The starting design is a nanobody that sits against a largely helical face of dynein light chain from Aphanomyces.

Target sequence: MTTRENNKQLETDMDEHGDMKSDVLNQAAVAMEQFSEEKEISKHLKTWLEEKYGPTWHCIVGSEYKTSFTYESKNFIKFNVGKKCITLFRHS

Starting nanobody: QLQLVESGGGLVQAGGSMRLSCAASRNIKLYTMGWHRQAPGKQRELVAKIIIDYTDYADSVKGRFTISRDNTKNTVYLQMNSLKVEDTAVYYCAARRYRSNEDYWGQGTQVTVSS

Residues are numbered sequentially along each chain, not by an antibody scheme. From the binder's CDR2, Ile51, Ile52 and Tyr54 cover a patch that includes target Leu10, Leu25, Ala29, Phe79 and Val81, while binder Asp56, Asp59 and Lys62 meet the target loop carrying Glu16 and His17. CDR1 and CDR3 rest along the target helix between Asn26 and Glu33. All structures and binding effects here are computed, and none is an experimental measurement.

Problem: What does D56Y, in CDR2, do to the starting design?

Solution: Predicted binding is weaker. Binder Asp56 lies near the like-charged target Glu16, but it also hydrogen bonds to target His17. Tyrosine removes the charge and adds bulk, and the design cannot be placed reliably enough to tell which matters. The start remains the baseline, the best design so far.

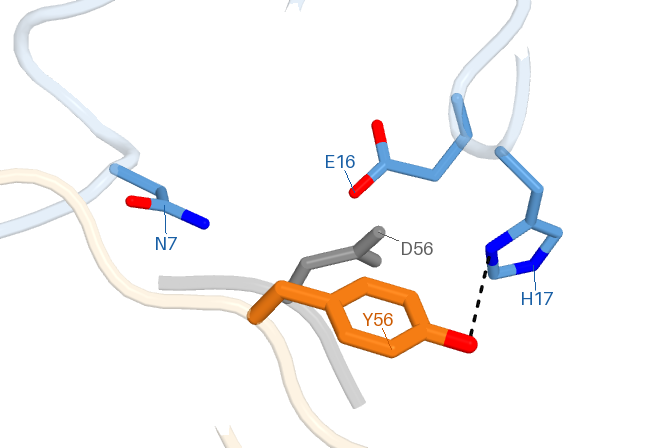
D56Y near target Asn7, Glu16 and His17, with the old side chain in gray, the new one in orange and target residues in blue. Only one of the repeated predictions is pictured each time, with dashes for its possible hydrogen bonds; a bond that most other predictions lack is treated as absent in the text.

Problem: What about reversing that charge with D56K?

Solution: This design scores far below the baseline. Lysine could in principle pair with target Glu16, yet no dependable pose emerges. Aspartate's bond to target His17 may be worth more than charge matching.

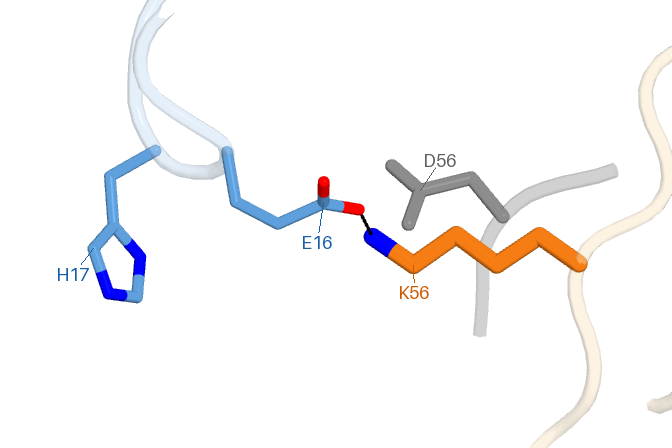
D56K beside target Glu16 and His17.

Problem: How does D53Q, also in CDR2, fare?

Solution: It is predicted to boost binding. Binder Asp53 only grazes target Asn7, whereas the longer, neutral glutamine hydrogen bonds to the backbone of target Asn80. Its amide can donate a bond where aspartate cannot, which plausibly outweighs the packing lost between binder Ile52 and target Val81. D53Q joins the baseline.

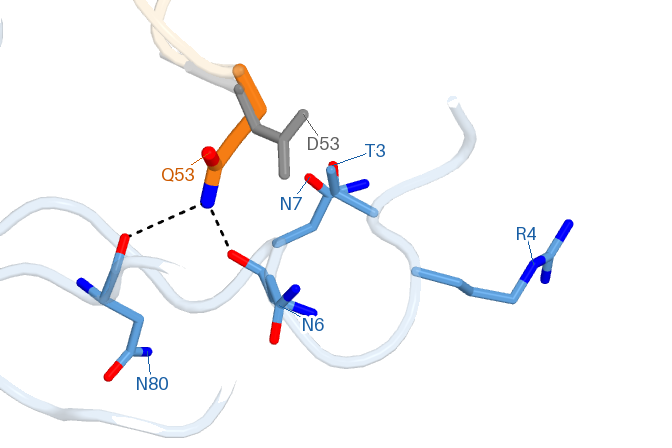
D53Q with target Asn6, Asn7 and Asn80.

Problem: What happens next door with Y54R?

Solution: Predicted affinity is far lower. Binder Tyr54 lies against target Leu10, Leu25 and Phe79 and hydrogen bonds to the backbone of target Asn80. The arginine design has no trustworthy pose, but a charge probably suits this greasy patch poorly.

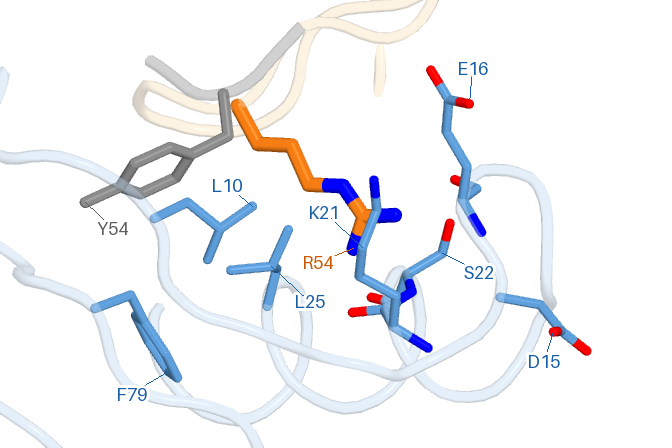
Y54R laid onto the earlier design's pose, among target Leu10, Leu25 and Phe79.

Problem: With Gln53 now in the binder, how does D56Y do?

Solution: It again scores below the baseline. Tyr56 merely brushes target Glu16 and gives up the bond to target His17. New packing between binder Lys29 and target Glu33 apparently cannot compensate.

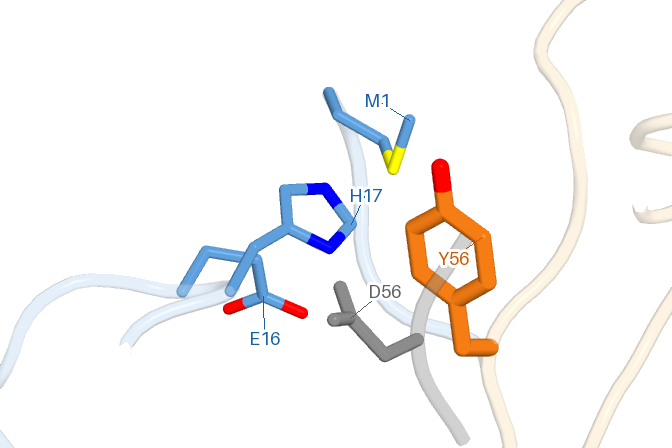
D56Y with target Met1, Glu16 and His17.

Problem: And D56R at the same position?

Solution: Predicted binding is much weaker, and the pose is too uncertain to read contacts from. Together with lysine, arginine suggests that long, positive side chains fit badly here, despite the nearby target Glu16.

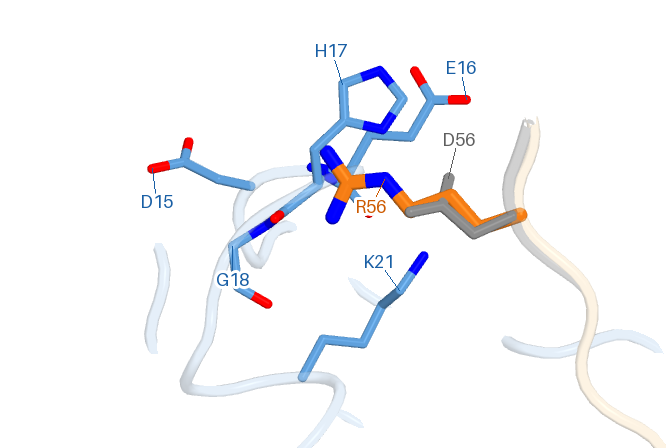
D56R laid onto the earlier design's pose, near target Asp15, Glu16, His17 and Lys21.

Problem: Over in CDR3, what is the effect of Y98M?

Solution: Predicted affinity is far higher. Binder Tyr98 rests on target Asn26, Ala29 and Val30. Methionine keeps to Asn26 and Ala29, and binder Ile52 regains its contact with target Val81. A slim, flexible chain may settle against the helix more easily than a rigid ring. The baseline now carries D53Q+Y98M.

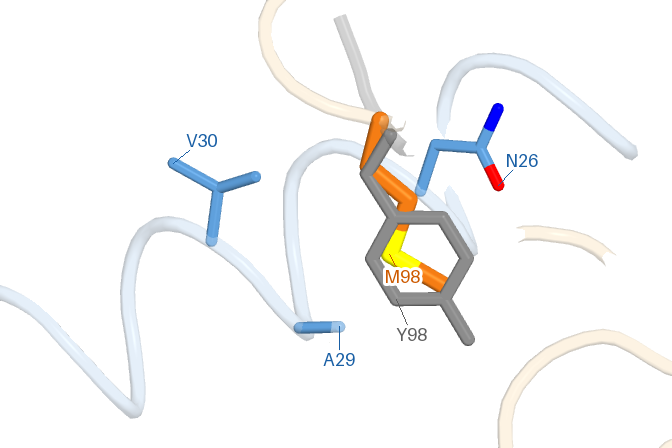
Y98M against target Asn26, Ala29 and Val30.

Problem: What does Y57H change in CDR2?

Solution: The design scores above the baseline. Either side chain makes only glancing contact with target His17, so direct contacts do not explain the gain. Elsewhere, binder Gln53 picks up packing against target Asn6 and binder Asp59 gains a hydrogen bond to target His17, hinting at an indirect effect. Y57H is carried forward too.

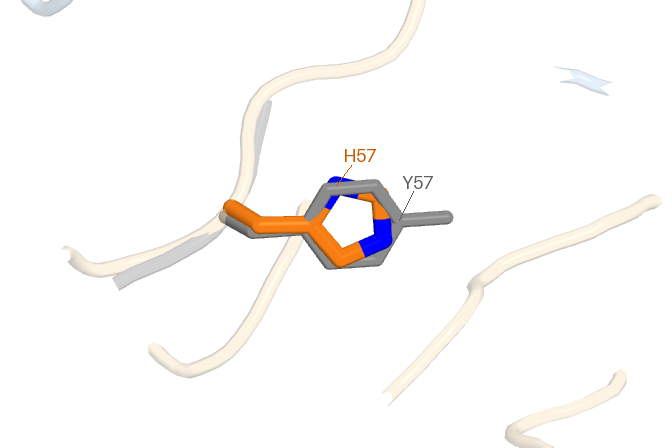
Y57H, with no target residue close enough to be drawn.

Problem: How does the interface respond to Y54S?

Solution: The mutation is predicted to diminish binding sharply. In this baseline, binder Tyr54 touches target Asn6 and Gln9 as well as the hydrophobic patch. Serine hardly reaches the surface and loses the bond to target Asn80. The pose shifts, making some new packing but breaking the links from binder Lys29, Thr32 and Lys49 to target Glu33, Asn26 and Ser22, respectively. The tyrosine seems to anchor the whole arrangement.

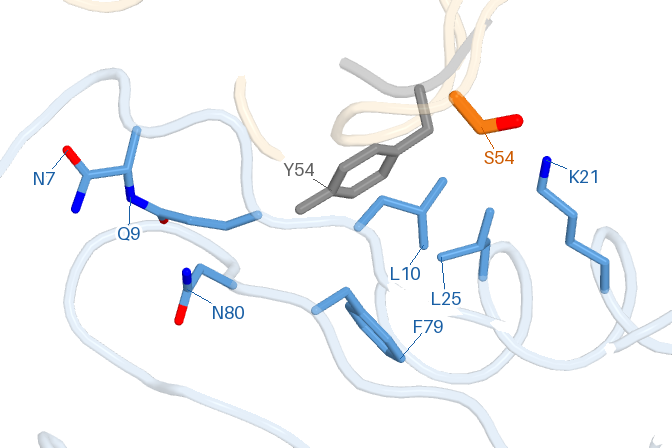
Y54S with target Leu10, Leu25, Phe79 and Asn80.

Problem: What comes of L30V in CDR1?

Solution: It scores far below the baseline. Binder Leu30 leans on target Ala29 and Glu33. The valine trades target Ala29 for target Val30 and bonds through its backbone to target Asn26. Binder Met98 also leaves target Ala29, and binder Asp59 lets go of target His17, so leucine's reach may help keep the binder seated.

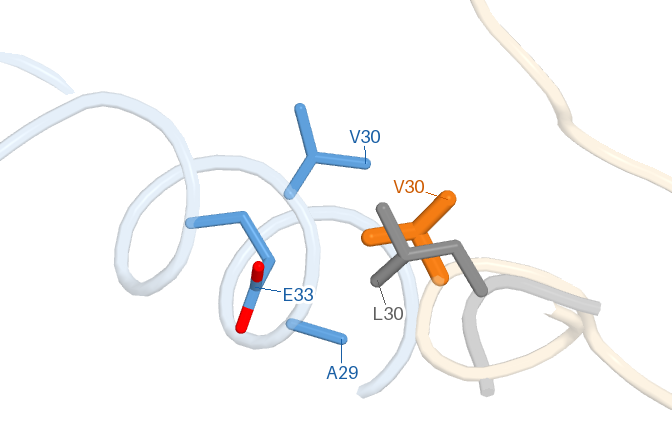
L30V beside target Ala29, Val30 and Glu33.

Problem: What if M98L swaps one hydrophobic side chain for another?

Solution: Predicted binding is far weaker. Binder Leu98 touches target Asp23, Asn26, Gln27 and Trp48, and its backbone bonds to Asn26. However, it leaves target Ala29, and binder Arg99 loses target Val30. The branched chain probably cannot lie where methionine does, and its new contacts are no substitute.

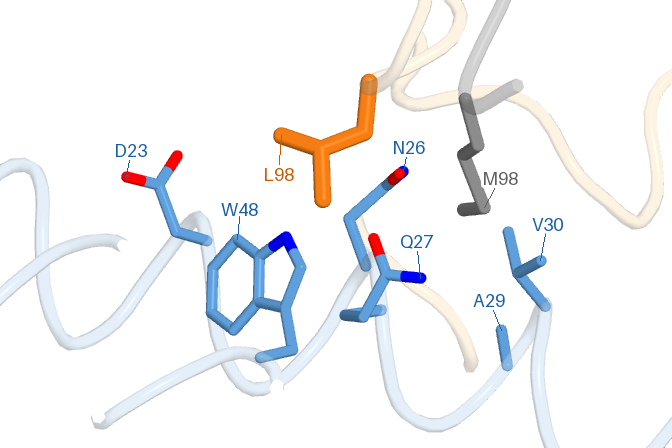
M98L among target Asp23, Asn26, Gln27, Ala29 and Trp48.

Problem: And if M98G removes that side chain altogether?

Solution: Predicted affinity is much lower. Glycine makes a backbone hydrogen bond to target Asn26 but has nothing to lay on target Ala29, and binder Ile51 loses contact with target Ser22. This supports the idea that methionine contributes packing of its own.

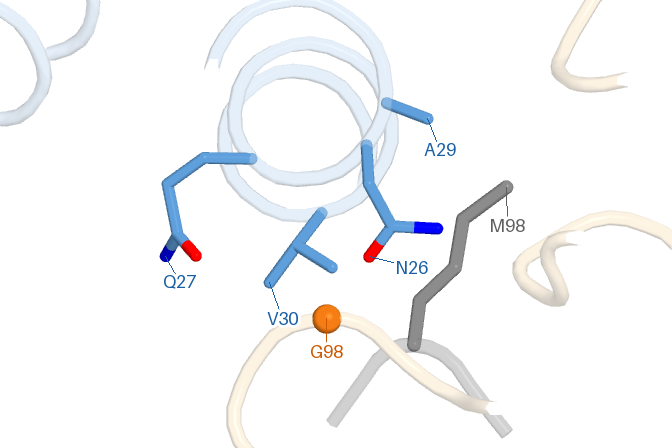
M98G with target Asn26, Gln27, Ala29 and Val30.

Problem: Back in CDR2, how does T55H compare?

Solution: It is predicted to diminish binding. Binder Thr55 sits against target Thr3 and hydrogen bonds to target Asn7 through both backbone and side chain. Histidine keeps the backbone bond and rests on Asn7, but loses the rest. A small hydroxyl side chain appears the better fit.

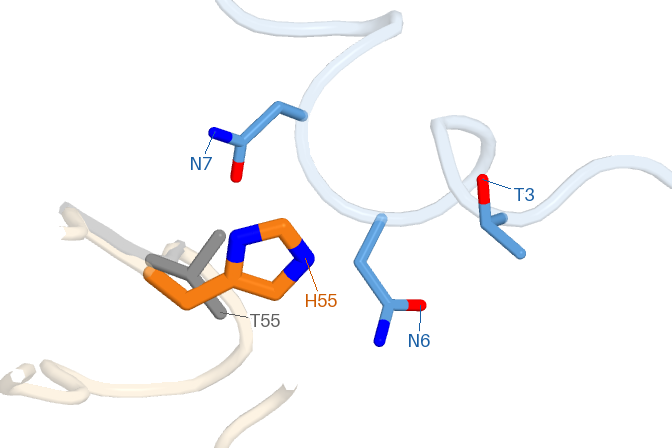
T55H near target Thr3, Asn6 and Asn7.

Problem: What does lengthening the acid with D56E do?

Solution: The design scores below the baseline. Like aspartate, glutamate bonds to and lies against target His17, and it even avoids the close approach to target Glu16. The contacts do not account for the drop.

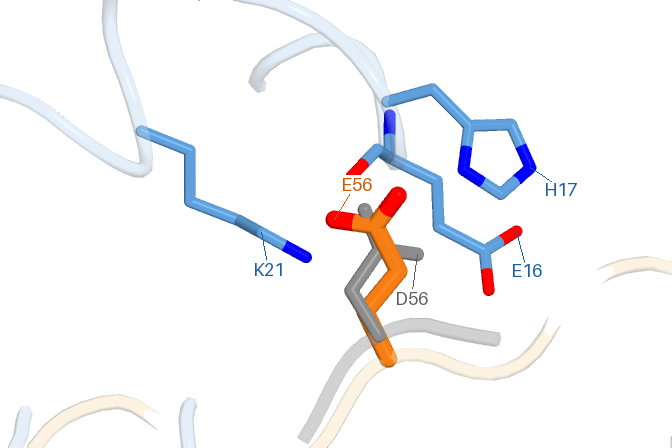
D56E with target Glu16, His17 and Lys21.

Problem: What about D56N, similar in size but uncharged?

Solution: Predicted binding is weaker. Binder Asn56 keeps the bond to target His17 and adds one to the backbone of target Glu16. It no longer packs against His17, though, and binder Asp59 loses its own bond to that histidine. The precise fit around this loop may matter more than relieving repulsion.

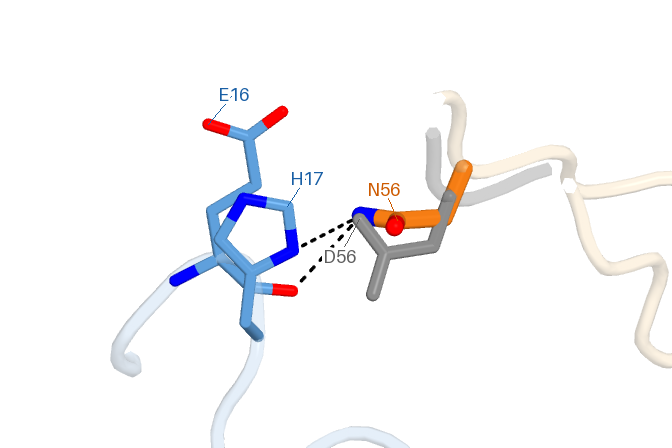
D56N beside target Glu16 and His17.

Problem: How does I52H, also in CDR2, turn out?

Solution: Predicted affinity is far lower. Binder Ile52 bridges target Ala29 and Val81, while histidine touches only Val81, and binder Gln53 slips off target Asn6. A polar ring is probably a poor match for these nonpolar partners.

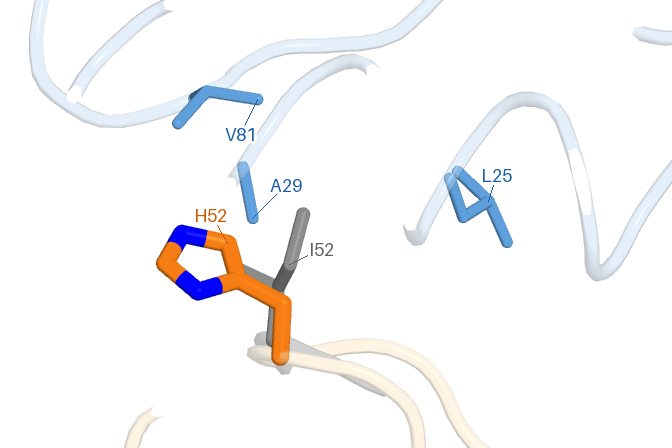
I52H with target Leu25, Ala29 and Val81.

The best design overall is D53Q+Y57H+Y98M. Its predicted binding is far stronger than the start's, and its interface is modelled with confidence.

Final nanobody: QLQLVESGGGLVQAGGSMRLSCAASRNIKLYTMGWHRQAPGKQRELVAKIIIQYTDHADSVKGRFTISRDNTKNTVYLQMNSLKVEDTAVYYCAARRMRSNEDYWGQGTQVTVSS

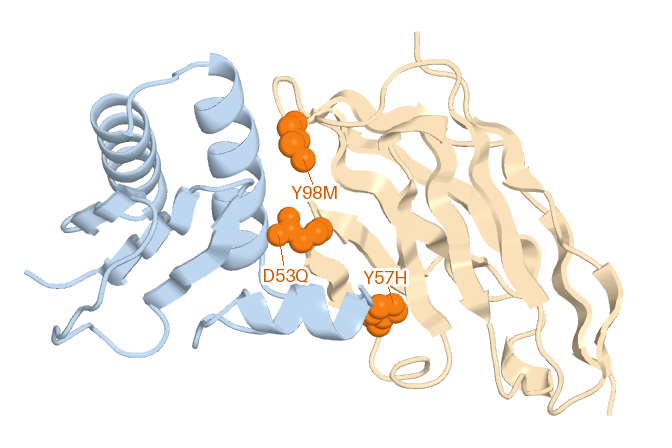
The whole final complex, with the target in pale blue, the binder in pale orange and side chains that differ from the start as orange spheres.

For this target, the predictions favor a hydrophobic center supplied by CDR2. That means aromatic Tyr54 over target Leu10, Leu25 and Phe79, and aliphatic Ile52 across target Ala29 and Val81. They also favor covering target Ala29 with binder Leu30 and the flexible Met98, which scores far above tyrosine, leucine or glycine at its position.

Around that center, the predictions prefer well-fitted polar side chains: binder Gln53 reaching the backbone of target Asn80, binder Thr55 bonding to target Asn7, and binder Asp56 holding target His17. Histidine is preferred to tyrosine at binder position 57, perhaps indirectly. The binder changes to avoid most are a charged or tiny residue at 54, a polar ring at 52, a shorter chain at 30, a branched or absent side chain at 98, and a positive charge at 56, however inviting target Glu16 looks.